Mutational steps on a minibinder against a Pseudobacteroides stage 0 sporulation protein A homolog

The starting design is a 69-residue helical minibinder that rests its third and fourth helices on a mostly helical face of the target, a stage 0 sporulation protein A homolog from Pseudobacteroides (possibly a single domain of it). Every structure and binding outcome described here comes from computation, and nothing has been measured.

Target sequence: MYSIILISNDNFGNSLKKELRKRKFKMFFSSKPKPGLDKAKTKRPDILIINYVFKGSFMLFDMIKEIRSDSTLKNSLVFILSENKDEFDKVLAIELGADEYMVKPVDINQILFKLKCLLRYKKNILH

Starting design: GMTPEERARAEAVRDEFLRAKAAGELKALGQKLKGQFKSHESQERMVENLRELLSAEDFRALRRALAMA

On the binder's third helix, His40, Gln43, Glu44 and Val47 gather around the target's Phe58. The fourth helix runs across the target's Phe61, Phe88, Leu92 and Leu96, with binder Arg63 and Arg64 forming salt bridges to target Asp89 and Glu95. Binder Lys34, on the second helix, pairs with target Asp62. Each step mutates the incumbent, meaning the best design so far, and is compared with it.

Step 1, E44L, is predicted to bind far worse. Binder Glu44 lies against the target's Gly56 and Phe58 and hydrogen-bonds to the backbone of Ser57 and Phe58. Leucine cannot make such side-chain bonds, and the variant has no reliable placement on the target, suggesting that this polar anchor matters.

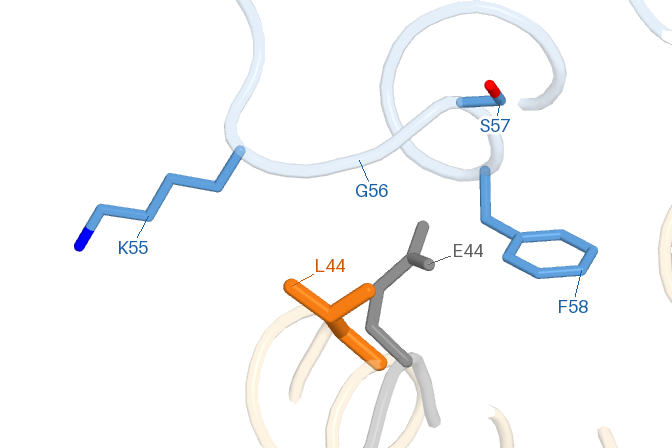
E44L near target Lys55, Gly56, Ser57 and Phe58, with the old side chain in gray, the new one in orange and target residues in blue. Dashes in these pictures mark polar contacts in a single prediction; the discussion ignores those that don't recur across predictions.

Step 2, E44Q+A69L, also scores far below the incumbent, with an uncertain binding mode. Glutamine keeps the shape of Glu44 but loses the charge that favors bonding to backbone NH groups. Leucine adds bulk at the binder's terminal Ala69, whose backbone bonds to target Lys65. Either mutation could be responsible.

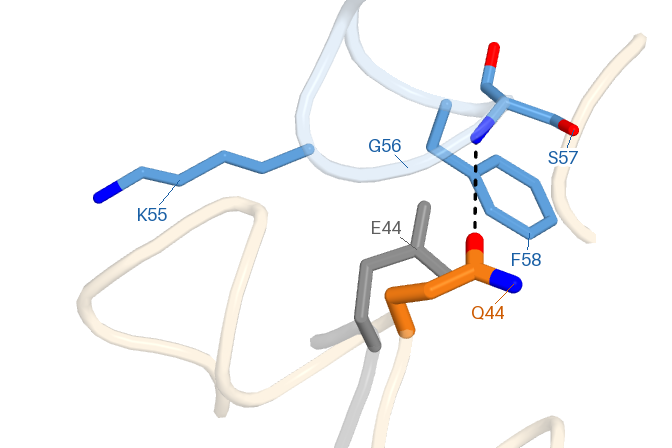
E44Q beside target Lys55, Gly56, Ser57 and Phe58.

In step 3, R60A+A67E gives much worse predicted binding. The first mutation removes the fourth-helix side chain that leans on target Phe88. The second puts a larger, charged group where Ala67 meets target Phe61 and bonds through its backbone to Lys65. Both could plausibly disturb a hydrophobic contact, but no dependable complex emerges to tell them apart.

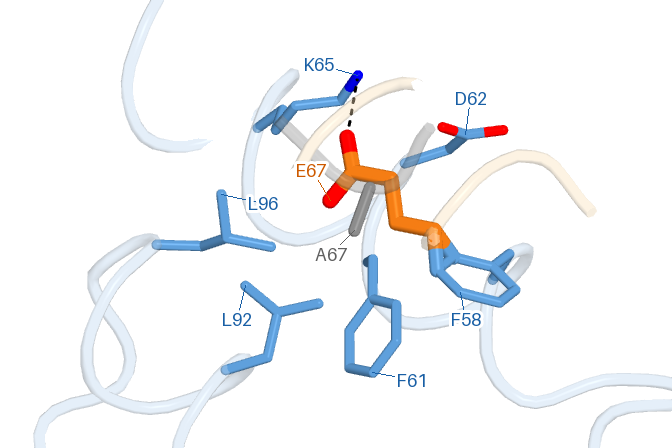
A67E among target Phe58, Phe61, Asp62, Lys65, Leu92 and Leu96.

Step 4, H40R+R63L, falls far below the incumbent. Binder His40 touches the target's Phe58, Met59 and Asp62 and hydrogen-bonds to the last, while Arg63 touches Phe88 and pairs with Asp89. The variant gives up both a compact ring and the charge needed for that salt bridge. Its position on the target is unresolved, as is each mutation's share of the loss.

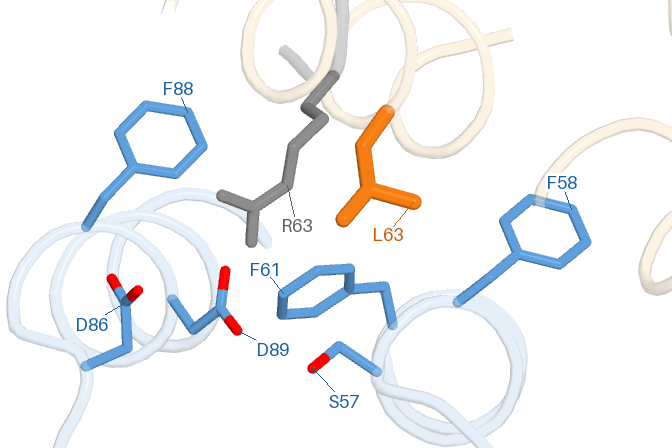
R63L with target Ser57, Phe58, Phe61, Asp86, Phe88 and Asp89.

V47E, in step 5, is predicted to bind much worse. Binder Val47 offers a small hydrophobic surface to target Phe58, and with glutamate there the model finds no convincing arrangement. The likely cost is that of pressing a carboxylate against an aromatic ring and away from water.

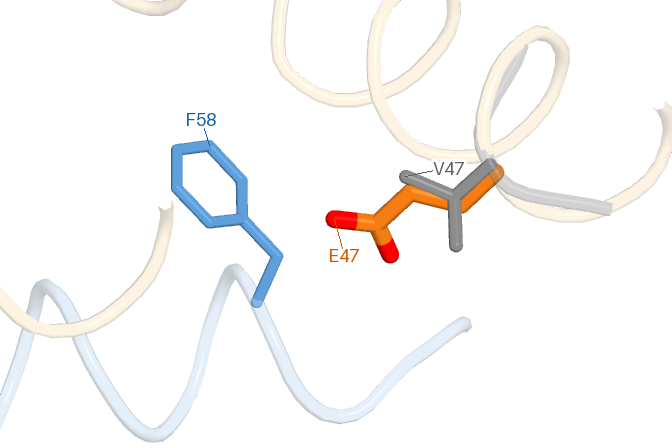
V47E next to target Phe58.

Step 6, K34Q+R64E, scores below the incumbent. Binder Gln34 loses the lysine's salt bridge to target Asp62 and makes no lasting contact. Glu64 still touches target Leu92, but now faces Glu95 with a like charge where arginine formed a salt bridge. Together the changes suggest that these target acids prefer positive partners.

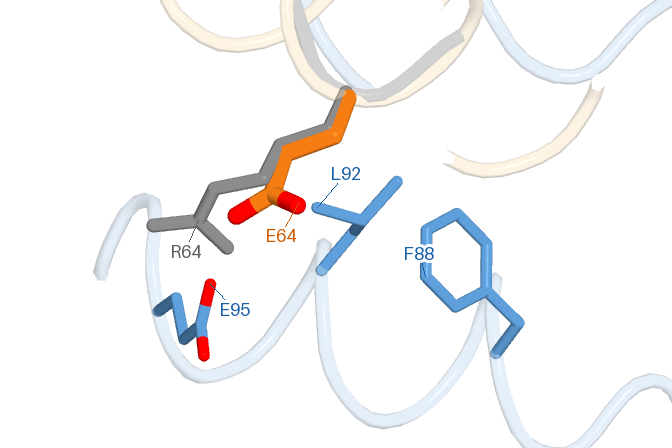
R64E facing target Phe88, Leu92 and Glu95.

Step 7, H40Y+M68Y, is predicted to bind better. Binder Tyr40 keeps the histidine's contacts with target Phe58 and Met59 and its hydrogen bond to Asp62, using a larger ring. Tyr68 retains the methionine's contact with target Leu96 and adds a hydrogen bond to Glu95. Tyrosine seems suited to places where a hydrophobic patch borders an acid, though neither mutation can be credited alone. Both are carried forward in the new incumbent.

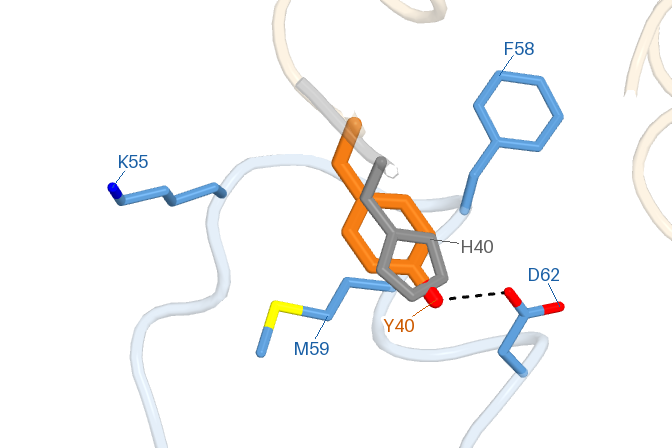
H40Y against target Lys55, Phe58, Met59 and Asp62.

With E44S+A67Q, step 8 scores far below that incumbent, and the binder no longer settles into a trustworthy position. Serine is probably too short to reproduce the bonds from Glu44 to the target backbone, and glutamine may crowd the spot where Ala67 meets target Phe61. Their effects cannot be separated.

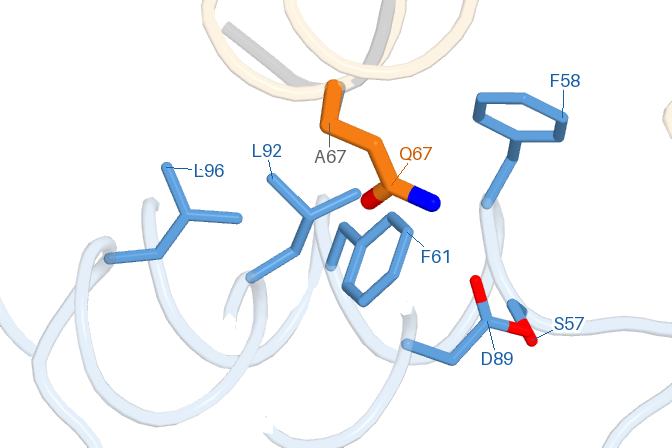
A67Q, with the variant laid onto the earlier design's pose, near target Ser57, Phe58, Phe61, Asp89, Leu92 and Leu96.

Step 9, A69D, is predicted to bind far worse. Binder Ala69 engages target Lys65 through its backbone, and an aspartate might seem a good partner for that lysine. Yet the variant cannot be placed with confidence, and the known contact does not explain why.

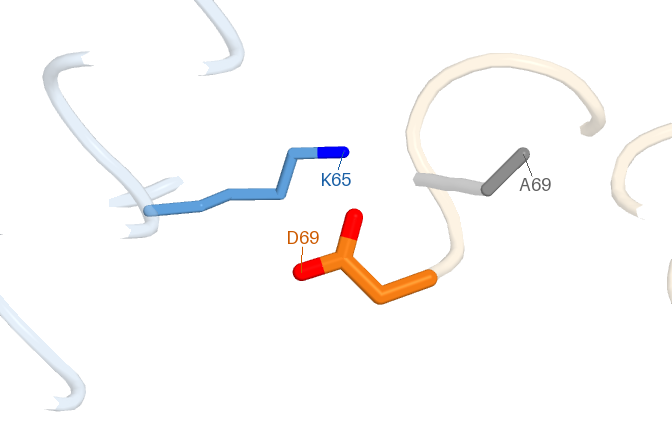
A69D, with the variant laid onto the earlier design's pose, beside target Lys65.

Y40L, in step 10, scores far below the incumbent. Binder Leu40 still touches target Met59 and Asp62, but loses both the contact with Phe58 and the hydrogen bond to Asp62. Hydrophobic bulk alone appears insufficient at a position where histidine and tyrosine each supply a ring and a polar group.

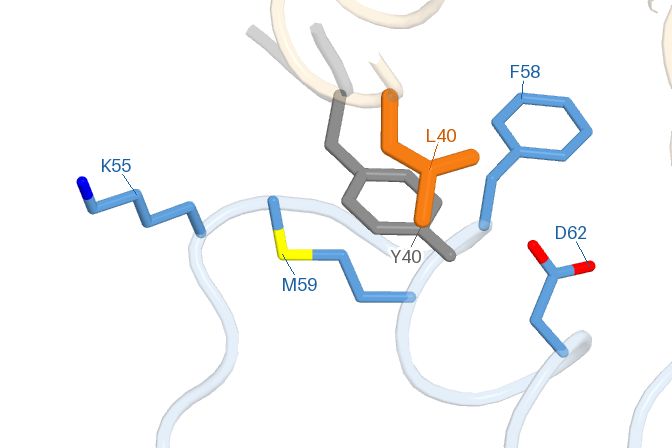
Y40L near target Lys55, Phe58, Met59 and Asp62.

Step 11, Y40R+Y68R, gives much worse predicted binding. Binder Arg40 reaches target Phe58 and forms a salt bridge to Asp62, but leaves Met59 and brings a positive charge close to Lys65. Arg68 pairs with target Glu95 but leaves Leu96. Elsewhere, binder Ala67 gains contact with Phe58 and Gln43 loses it. The new salt bridges apparently do not make up for the lost hydrophobic contacts and the added repulsion.

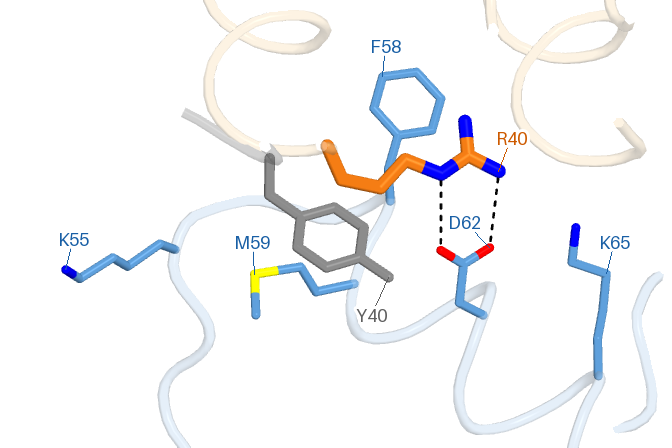
Y40R with target Lys55, Phe58, Met59, Asp62 and Lys65.

Step 12, R60F, is predicted to bind far better. Where binder Arg60 touched only target Phe88, phenylalanine lies against both Phe88 and Leu92, probably a better match for this hydrophobic patch. The surroundings adjust as well. Binder Arg51 forms a salt bridge to target Asp86 as Arg63 loses one, and Arg64 leaves Phe88. Binder Tyr40 gains contact with target Lys55, and Glu44 comes near the like-charged Asp89. This variant becomes the incumbent.

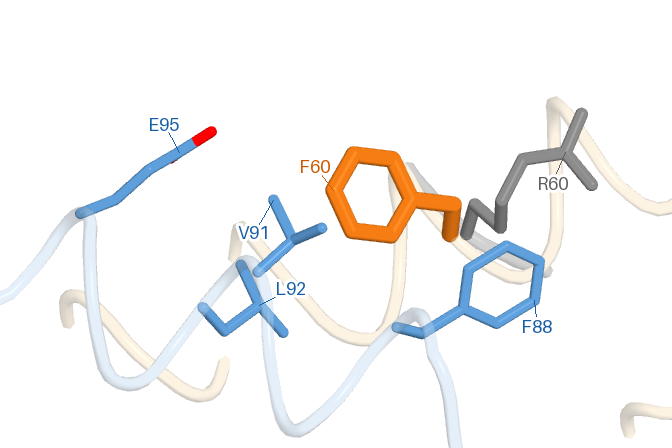
R60F beside target Phe88, Val91, Leu92 and Glu95.

Step 13, Q43L, scores about level with the incumbent. Leucine touches target Phe58 as the binder's glutamine did, while Tyr40 loses contact with target Lys55 and Glu44 moves away from Asp89. Extra hydrophobicity seems to add little here, and Gln43 stays.

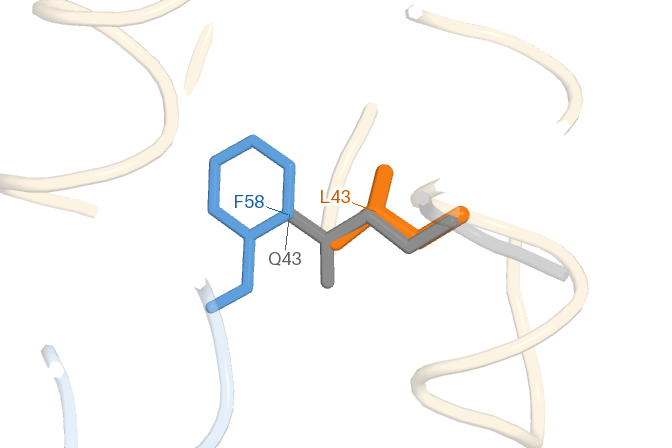
Q43L next to target Phe58.

In step 14, R63K scores above the incumbent. By now binder Arg63 touches target Phe58 and Leu92 and pairs with Asp89. Lysine preserves all of this and adds a hydrogen bond to target Ser57, perhaps because its smaller charged tip fits the space better. Binder Glu44 is no longer close to Asp89, and Tyr40 and Glu41 lose contact with target Lys55. Lys63 is carried forward.

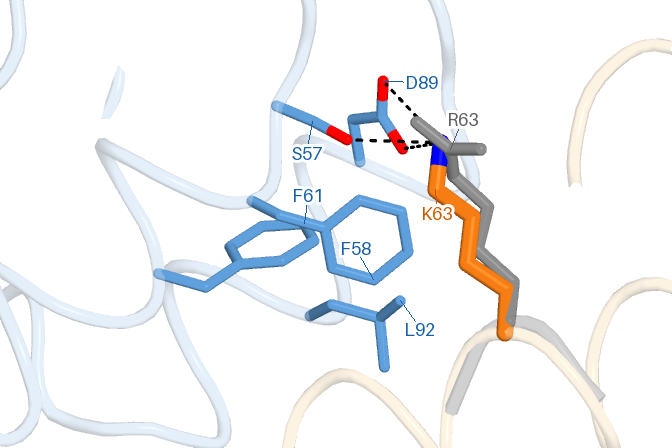
R63K among target Ser57, Phe58, Phe61, Asp89 and Leu92.

Step 15, K34R+Q43E, leaves predicted binding essentially unchanged. Binder Arg34 keeps the salt bridge to target Asp62, remains near the like-charged Lys65 and adds contact with Phe58, which Glu43 also touches. Binder Tyr40 and Glu41 regain target Lys55. Glu44 gains a hydrogen bond to Ser57 but loses its contact and backbone bond with Phe58. Gains and losses may cancel, and the incumbent is retained.

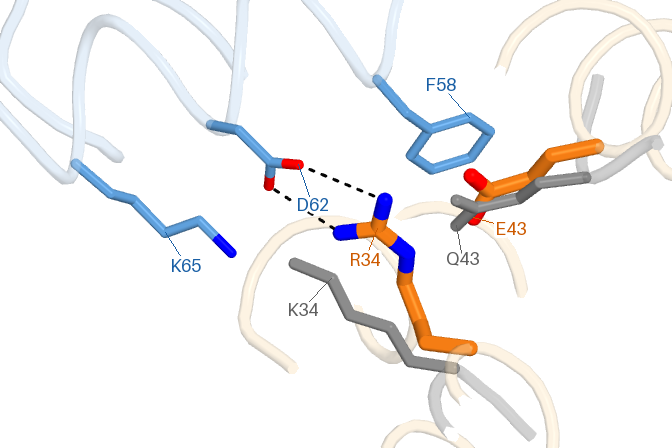
K34R+Q43E near target Phe58, Asp62 and Lys65.

Step 16, Y40E, is predicted to bind far worse. Binder Glu40 keeps contact with target Met59 but loses Phe58, and the hydrogen bond to Asp62 gives way to a close approach of like charges. This again points to a ring that can also hydrogen-bond to the aspartate.

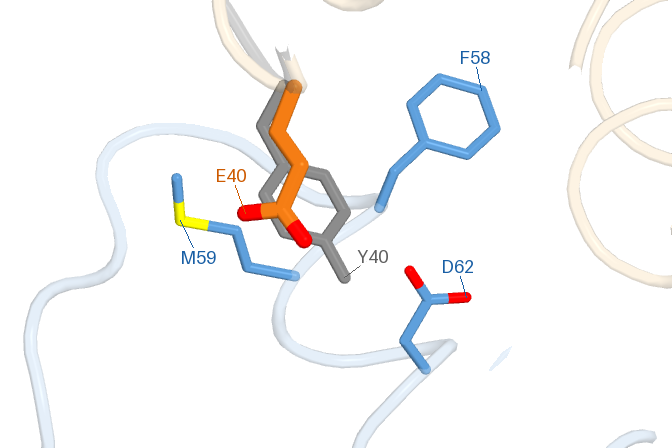
Y40E against target Phe58, Met59 and Asp62.

The best design overall is the incumbent from step 14, carrying H40Y+R60F+R63K+M68Y. It is predicted to bind far better than the starting design, and its interface is modelled with confidence.

Final design: GMTPEERARAEAVRDEFLRAKAAGELKALGQKLKGQFKSYESQERMVENLRELLSAEDFFALKRALAYA

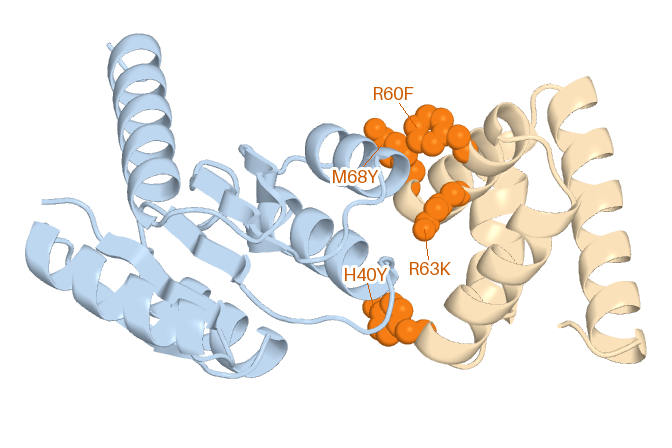
The whole final complex, with the target in pale blue, the binder in pale orange and the side chains that differ from the start as orange spheres.

The predictions favor a binder that encloses the target's Phe58 and covers its patch of Phe88, Leu92 and Leu96. Around Phe58, they favor a hydrogen-bonding ring such as tyrosine at binder position 40, glutamate at 44 to engage the target backbone, and a hydrophobic valine at 47, with Leu66 alongside. Position 43 is more tolerant. On the patch, phenylalanine at 60, next to the binder's Phe59, gives the clearest single gain, and tyrosine at 68 spans target Leu96 and Glu95. The target's acids are met by positive binder residues, with Lys34 at Asp62, Arg51 at Asp86, Arg64 at Glu95, and lysine in preference to arginine at 63, where it reaches both Asp89 and Ser57.

The predictions disfavor leucine at binder positions 40 and 44, acids at 40, 47 and 69, and trading both tyrosines for arginine. They also suggest keeping Ala67 small and keeping negative charge away from position 64, although that evidence comes only from paired mutations.